# Minibinder design against a VOC family protein from Gammaproteobacteria

Target sequence: MQYQQLKAQWPDFSQAILNFATLLGLKDGPLVCDHAALRVNDLTTAQALLAQWQEKGYVISDSIINGRPIYIIALNEPLQLGDWKIECVELPFPSKPYPQQGWEHIELVLPGNAVTMAELEQTLNTINPNIAAVLAANPSIKVKRSAPHAEGEKLANPTIAFKLNNICIKVHSADIKAVVASEKE

Starting binder sequence: MIKLKIAQKKGKSLFIRVLGEGNKRLAFIQVYKDGRVEIYPLTTNPKEIKAFIKEVKKNMKEILKEVNK

Modelled complex:
Amino acid sequence: MQYQQLKAQWPDFSQAILNFATLLGLKDGPLVCDHAALRVNDLTTAQALLAQWQEKGYVISDSIINGRPIYIIALNEPLQLGDWKIECVELPFPSKPYPQQGWEHIELVLPGNAVTMAELEQTLNTINPNIAAVLAANPSIKVKRSAPHAEGEKLANPTIAFKLNNICIKVHSADIKAVVASEKE
Amino acid sequence: MIKLKIAQKKGKSLFIRVLGEGNKRLAFIQVYKDGRVEIYPLTTNPKEIKAFIKEVKKNMKEILKEVNK
């Protein structure tokens, strides 16, 4: 898998995300999409992609999470996903095999600077008061709540992940660039 | 000048962050208790790669001592 294959996959991934965001009632809100994330199963492929993405941007974060490196690349030219301009790509190095490689998820920044899961859920319900009904009507949507934390990360960043088939939309409260700026080096 | 900083110690391995001039991030290096080494270059500059490999080799005894604590 190379950079050109990821570029070729982007239109189909974008459409699937937009359909899913519309289903979740998140497409038209005051949301920022701060990054898109990759899944790669092979170390050699991940290393090659890291080099290729550095031709298109620069690494703003490199951290060890769950026993492998994760890189955040700020793009010279944003990726376009509907009306969202995505300025960062997340490239995790492989830890366990993924069923499908390539584009996997996006993350949306909710307003209001939530620092707890309860605050994040309150903001989410303000954005789409029908979200619980949508989830009840669509049991194939899997929901996971977490508070991911990179080594040295200082901002609380509660996260809710919505997964449908092989794509995922996550919501969180702290923009990835702000999270990176809060980290010690 | 090359700097080596512990990034994470987990289980049977140690991750080391490799920094160059101006704290430029050059690589991660993972060293196992049994002496295996995995290298994750961030830089593509061959001179920087050669430099940090030399520095890691110079410090390998201390790195192995640290991973085995």
């Amino acid at each position: 898998m190379q950079y050109q294959q990821l570029k070729a996959q982007w239109p189909d991934f974008s459409q699937a995300i937009l359909n899913f965001a519309t289903l979740l009632g998140l497409k038209d809100g005051p949301l920022v999409c701060d990054h898109a994330a990759l899944r790669v199963n092979d170390l050699t492929t991940a290393q090659a992609l890291l080099a290729q993405w550095q031709e298109k941007g620069y690494v703003i974060s490199d951290s060890i999470i769950n026993g492998r490196p994760i890189y955040i690349i700020a793009l010279n030219e944003p990726l376009q996903l509907g009306d969202w301009k995505i300025e960062c790509v997340e490239l995790p190095f492989p830890s366990k095999p993924y069923p499908q490689q390539g584009w996997e998820h996006i993350e949306l920044v909710l307003p209001g600077n939530a620092v707890t899961m309860a605050e994040l859920e309150q903001t989410l319900n303000t954005i789409n008061p029908n979200i619980a009904a949508v989830l009840a009507a669509n049991p194939s949507i899997k929901v996971k709540r977490s508070a991911p934390h990179a080594e040295g990360e200082k901002l609380a960043n509660p996260t809710i992940a919505f997964k449908l088939n092989n794509i995922c939309i996550k919501v969180h409260s702290a923009d990835i660039k702000a999270v990176v700026a809060s980290e010690k080096e | 000048m090359i700097k080596l900083k512990i990034a994470q110690k987990k289980g049977k391995s140690l991750f080391i962050r490799v920094l160059g001039e101006g704290n430029k991030r050059l690589a991660f290096i993972q060293v196992y208790k049994d002496g295996r080494v995995e290298i994750y270059p961030l830089t593509t500059n061959p001179k920087e790669i050669k430099a940090f490999i030399k520095e890691v080799k110079k410090n390998m005894k201390e790195i192995l001592k640290e991973v085995n604590k």

All structures and binding outcomes described here come from computation, and none has been measured.

## The binder's third and fourth strands

The first candidate puts valine in place of Ile39, a strand 4 residue with no lasting target contact. The calculation rates it about level with the starting binder, which remains the working design. Val39 makes a backbone hydrogen bond to target Gln47, to no evident benefit.

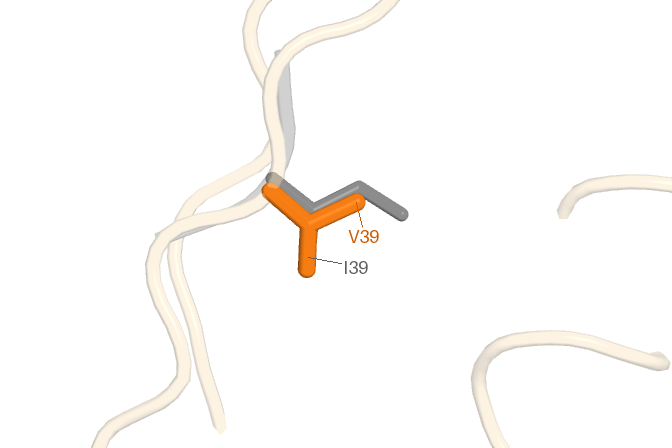
Valine replacing Ile39, with no target residue near enough to draw; close-ups show old side chains in gray, new ones in orange and target residues in blue. Dashes in these pictures mark polar contacts in a single prediction; the text follows the consensus of the predictions, so the two can differ.

Next comes tryptophan in place of Phe28, whose ring on strand 3 rests against target Asp62, Ser63, Ile64, Pro69 and Tyr71. This is disfavored by the calculation. Trp28 gains hydrogen bonding to Asp62 but leaves Ser63 and Tyr71, while binder Gln8 and Arg17 lose their hydrogen bonds to the target backbone. The larger ring probably fits poorly enough to disturb its neighbors.

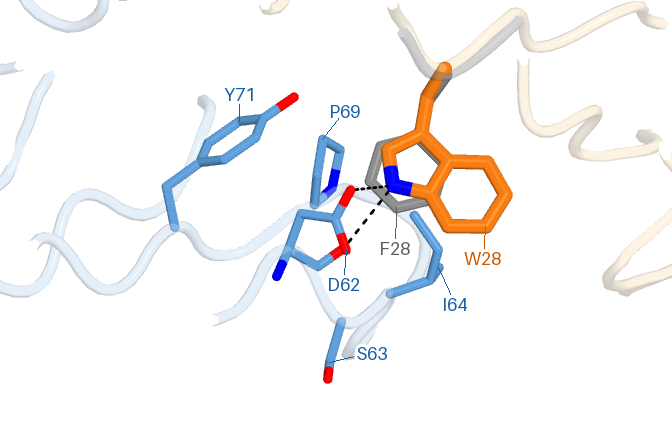
Tryptophan replacing Phe28, beside target Asp62, Ser63, Ile64, Pro69 and Tyr71.

## The sheet face and adjoining loop

One candidate pairs arginine in place of Lys5, which has no stable contact, with leucine in place of Phe15, which covers target Ile64, Gly67 and Pro69 from strand 2. By the model, it is far less likely to bind, and no reliable complex emerges. Losing the flat ring is a plausible cause, though the mutations are not separated.

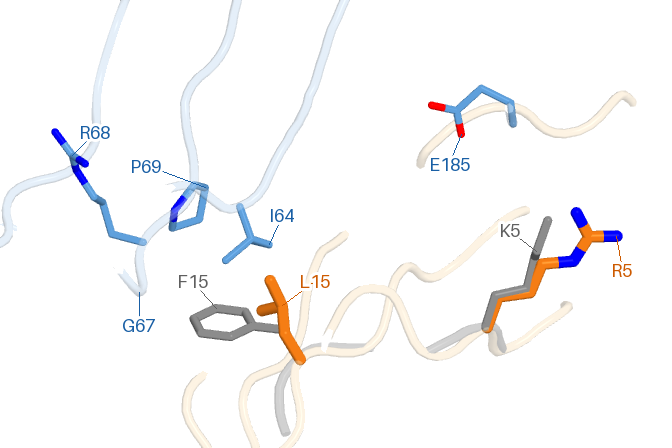
Leucine at 15 and arginine at 5, overlaid on the working design near target Ile64, Gly67, Pro69 and Glu185.

Another has tyrosine in place of Ala7, methionine in place of Gln8, glutamine in place of Phe15 and isoleucine in place of Tyr40. Ala7 grazes target Ile64 and Glu151, Gln8 lies against Ile64 and hydrogen-bonds to its backbone, and Tyr40 meets target Leu43, Pro69 and Phe93. The calculation strongly disfavors the set and cannot place the binder with confidence. Aromatic surface and a hydrogen-bonding amide disappear together, so any of several losses could be responsible.

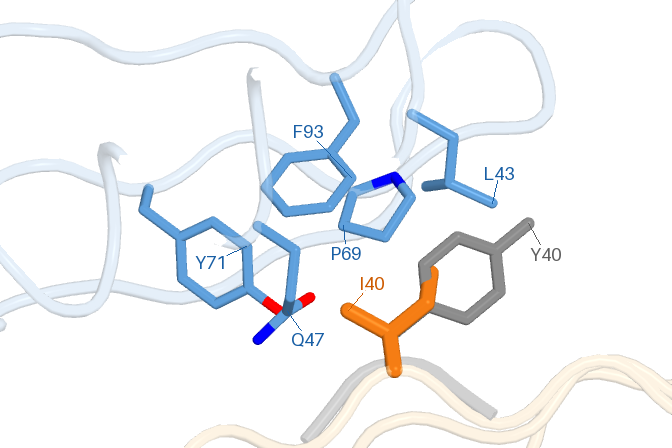
Isoleucine replacing Tyr40, overlaid on the working design near target Leu43, Pro69 and Phe93.

The following candidate uses tyrosine in place of Lys5, tryptophan in place of Phe15, arginine in place of Pro41 and threonine in place of Leu42. Pro41 makes a backbone hydrogen bond to target Gln47. Loop residue Leu42 nestles against target Leu50, Val59 and Tyr71, and its backbone bonds to Gln54. Binding becomes much less likely in the model, with no dependable arrangement. Threonine may be too small and polar for that hydrophobic patch, but the other mutations could matter as much.

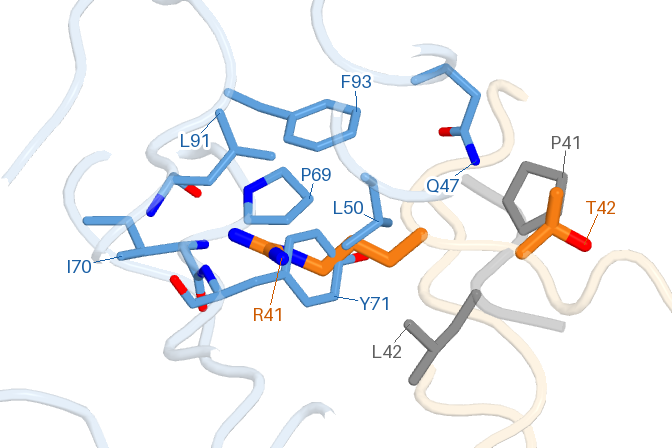
Arginine at 41 and threonine at 42, overlaid on the working design near target Gln47, Leu50 and Tyr71.

Tyrosine in place of Leu42 is then combined with alanine in place of Lys10, which only brushes target Asn66 and Gly67. The pair is heavily disfavored by the calculation, and the binder's position is uncertain. Since Lys10 does little, the likelier explanation is that a rigid ring does not fit leucine's space.

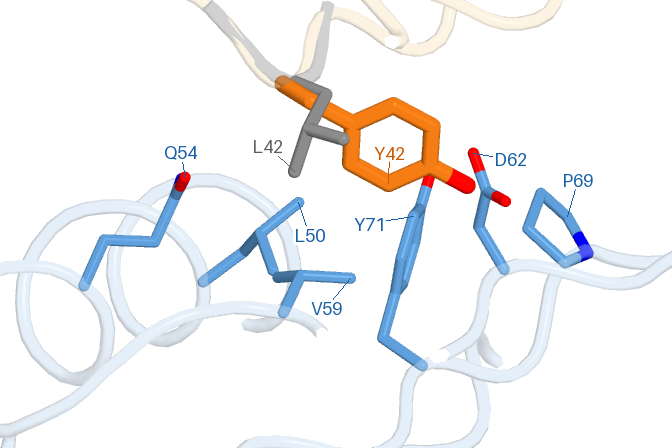
Tyrosine replacing Leu42, overlaid on the working design near target Leu50, Gln54, Val59 and Tyr71.

## Around target Asp62 and Leu43

Asparagine in place of Arg17 alters a strand 2 residue that forms salt bridges with target Asp62 and Glu185 and hydrogen-bonds to the Asp62 backbone. The model finds this candidate far less likely to bind and settles on no trustworthy complex. Short, neutral asparagine presumably supplies neither the reach nor the charge needed here.

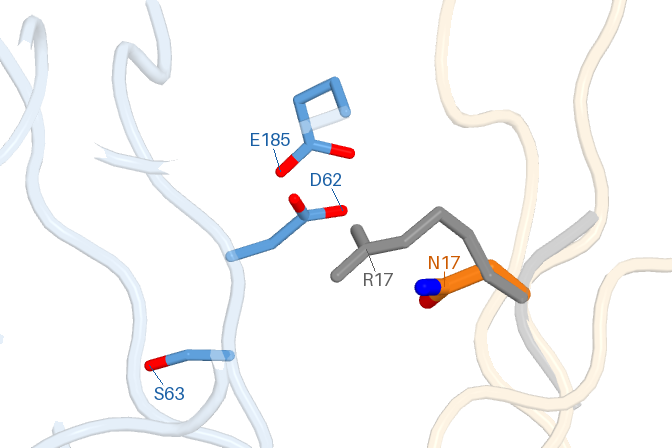
Asparagine replacing Arg17, overlaid on the working design near target Asp62, Ser63 and Glu185.

Leucine in place of Phe28 and tryptophan in place of Tyr40 change the aromatic residues that share target Pro69. The calculation disfavors the combination. Trp40 keeps tyrosine's partners, but Leu28 no longer reaches target Ser63 or Tyr71. Binder Phe15 leaves Gly67, and Arg17 rests against Asp62 without its hydrogen bond to that backbone. As with Trp28, a poorer fit at 28 may be responsible, although Trp40 cannot be excluded.

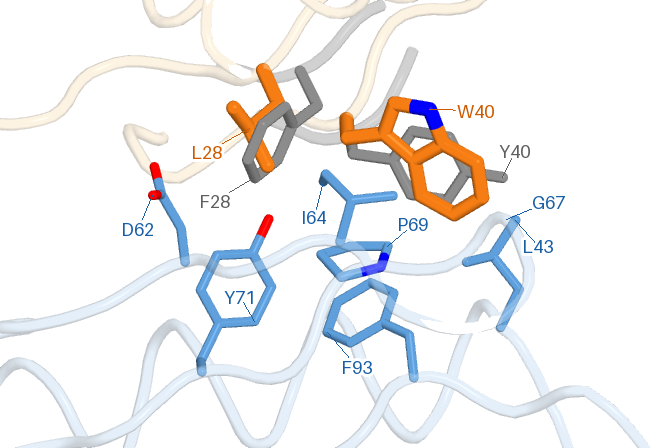
Leucine at 28 and tryptophan at 40, with target Leu43, Asp62, Ile64, Pro69 and Phe93.

Glutamine in place of Glu38 changes a strand 4 residue lying against target Leu43. By the model, this candidate is far more likely to bind, and it becomes the working design. Gln38 touches the same leucine, so no new contact explains the gain. A neutral amide is probably cheaper than a charged carboxylate to shield from water beside a hydrophobic side chain.

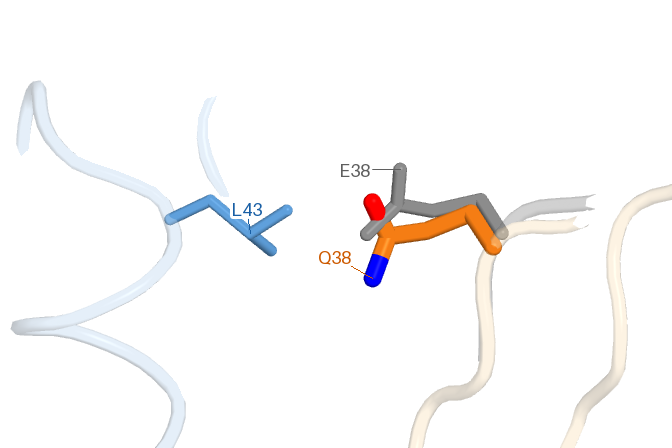
Glutamine replacing Glu38, beside target Leu43.

Asparagine in place of Arg17 returns on this background, where the arginine holds target Asp62 by a salt bridge and a hydrogen bond to its backbone. It is strongly disfavored by the calculation. The binder docks differently, with Asn17 hydrogen-bonding to target Asn113 and the Gly112 backbone. This suggests that Arg17 anchors the binder at its site even with Gln38 present.

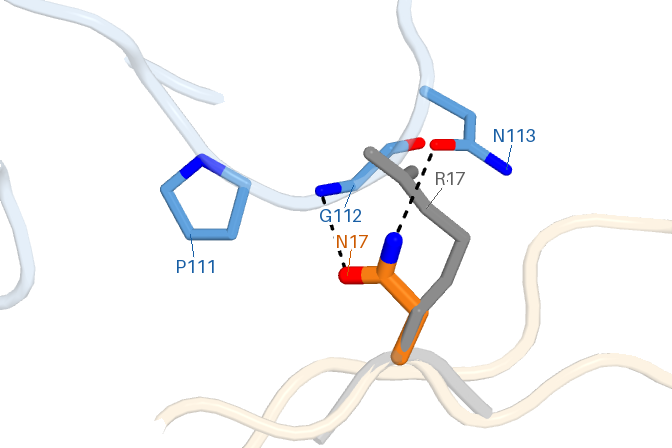
Asparagine replacing Arg17 near target Pro111, Gly112 and Asn113, with the earlier binder superimposed on the candidate.

## Around target Ile64 and Gly67

On strand 1, a candidate introduces valine in place of Ala7, which skims target Ile64 and Glu151, and glutamate in place of Lys10, which now has no persistent contact. The calculation favors it, and both mutations enter the working design. Val7 only grazes Ile64, while Glu10 hydrogen-bonds to the backbone of target Gly67. That bond may help, as may valine's preference for strands, but neither mutation is tested alone.

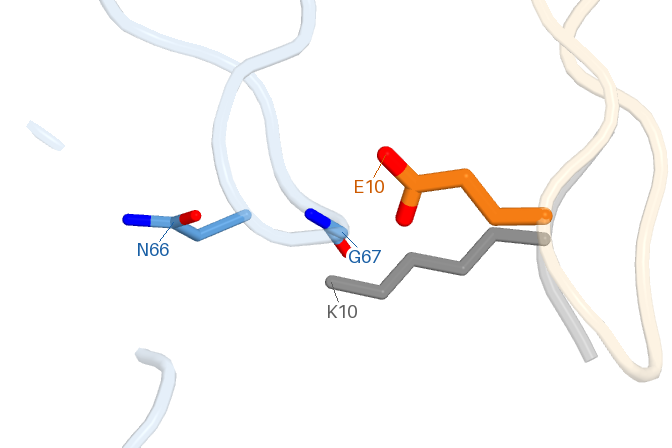
Glutamate replacing Lys10, beside target Asn66 and Gly67.

Glutamate in place of Arg25 comes with threonine in place of Phe28. Arg25 forms a salt bridge with target Asp62, which Phe28 also touches within its broad patch. This candidate is much less likely to bind, by the model, which finds no convincing placement. Glutamate would be expected to repel Asp62, and threonine to leave much of the patch uncovered.

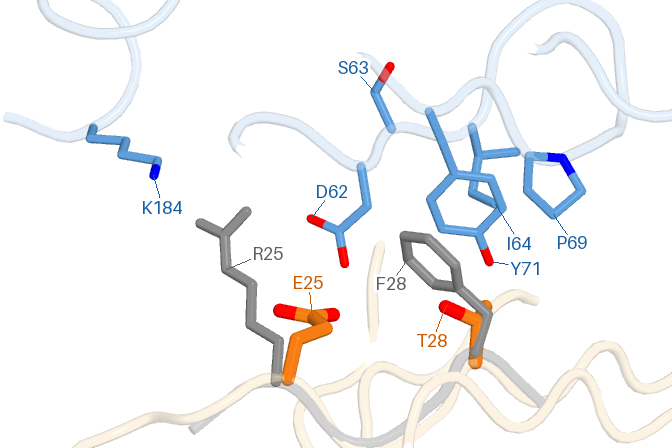
Glutamate at 25 and threonine at 28, overlaid on the working design near target Asp62, Ile64, Pro69 and Tyr71.

Leucine in place of Phe15, now touching target Ile64 and Gly67, is paired with serine in place of Gln30, which lightly contacts Gly67. The calculation disfavors this by a wide margin and gives no reliable complex. Both Leu15 candidates fare alike, hinting that a flat ring suits the exposed glycine backbone, though each carries another mutation.

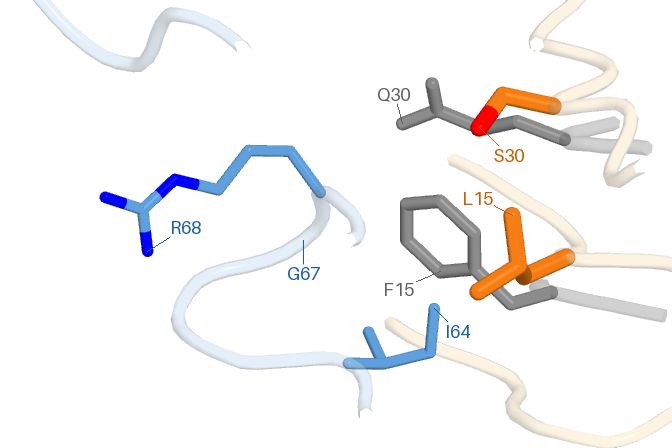
Leucine at 15 and serine at 30, with target Ile64, Gly67 and Arg68.

Glutamate in place of Gln8 and arginine in place of Gln38 put charges on the residues that meet target Ile64 and Leu43, respectively. The model makes this candidate less likely to bind. Glu8 still touches Ile64 but loses the hydrogen bond to its backbone, perhaps because a carboxylate cannot donate one. Arg38 has no stable contact, consistent with Leu43 preferring an uncharged neighbor. Binder Glu10 gains packing against Gly67, evidently without making up the difference.

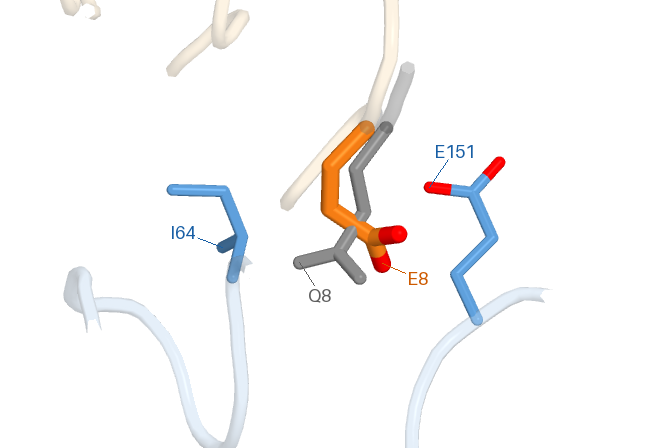
Glutamate replacing Gln8, near target Ile64 and Glu151.

## The binder's helix and middle strands

This candidate has isoleucine in place of Leu19 on strand 2, glycine in place of Asn23 on strand 3, and lysine in place of both Ile49 and Ala51 in the helix. None of these residues has a sustained target contact. The set is favored by the calculation and is carried into the working design. The new residues make no lasting contacts either, so the interface does not explain the result; an effect on the binder's own fold is possible.

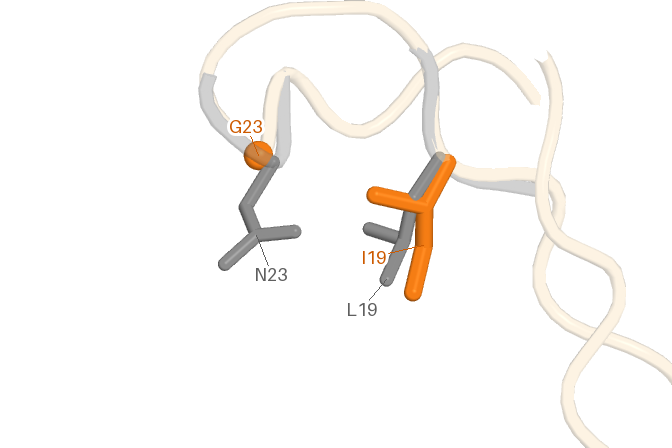
Isoleucine at 19 and glycine at 23, with no target residue near enough to draw.

Tyrosine in place of Phe15, which lies on target Ile64 and Gly67, accompanies asparagine in place of Arg25, a salt-bridge partner of Asp62. By the model, binding is far less likely. Tyr15 keeps its packing and adds a hydrogen bond to the Gly67 backbone, while Asn25 touches and hydrogen-bonds to Asp62. However, the salt bridge is gone, as is binder Gln8's bond to the Ile64 backbone. These losses probably outweigh the new bonds, though neither mutation can be singled out.

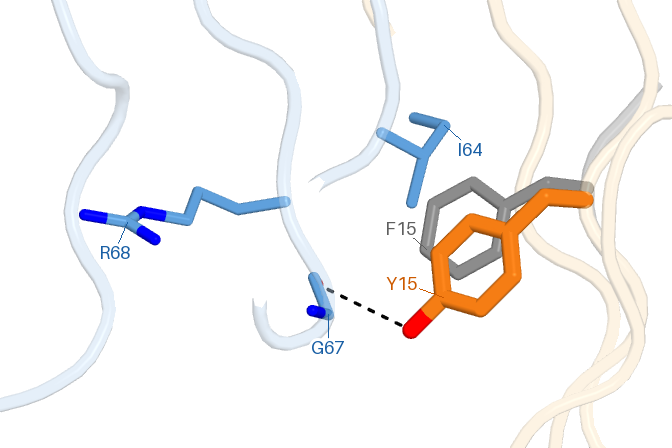
Tyrosine replacing Phe15, beside target Ile64, Gly67 and Arg68.

## The whole interface

The best design overall carries Val7, Glu10, Ile19, Gly23, Gln38, Lys49 and Lys51. The calculation favors it strongly over the start and models its interface with confidence.

Final binder sequence: MIKLKIVQKEGKSLFIRVIGEGGKRLAFIQVYKDGRVQIYPLTTNPKEKKKFIKEVKKNMKEILKEVNK

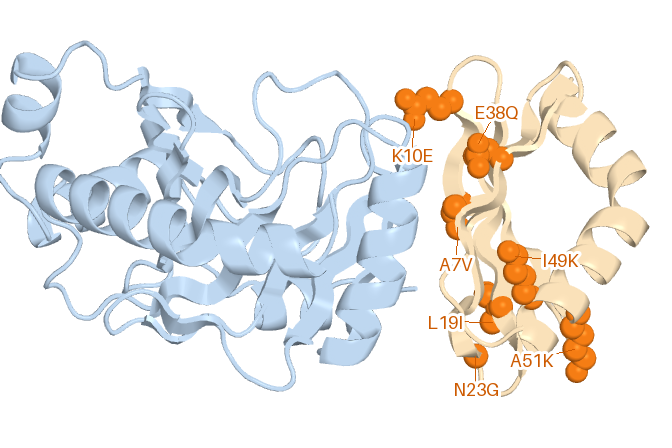
The final complex, with the target in pale blue, the binder in pale orange and side chains that differ from the start as orange spheres.

The predictions favor a binder that covers the target's hydrophobic surface with closely fitting side chains: Phe28 over Ile64, Pro69 and Tyr71, Phe15 on Ile64 and Gly67, Tyr40 against Leu43, Pro69 and Phe93, and Leu42 against Leu50, Val59 and Tyr71. Target Asp62 calls for long, positive side chains at binder positions 17 and 25, while target Leu43 suits neutral glutamine at 38. Binder Gln8 and Glu10 hydrogen-bond to the target backbone at Ile64 and Gly67, and the backbone of binder Pro41 and Leu42 bonds to target Gln47 and Gln54.

The predictions argue against charge at 38, loss of either arginine, and resizing the hydrophobic residues, although only Arg17, Phe28 and position 38 among these are tested individually. They also discourage gaining a hydrogen bond at the cost of established packing or a salt bridge.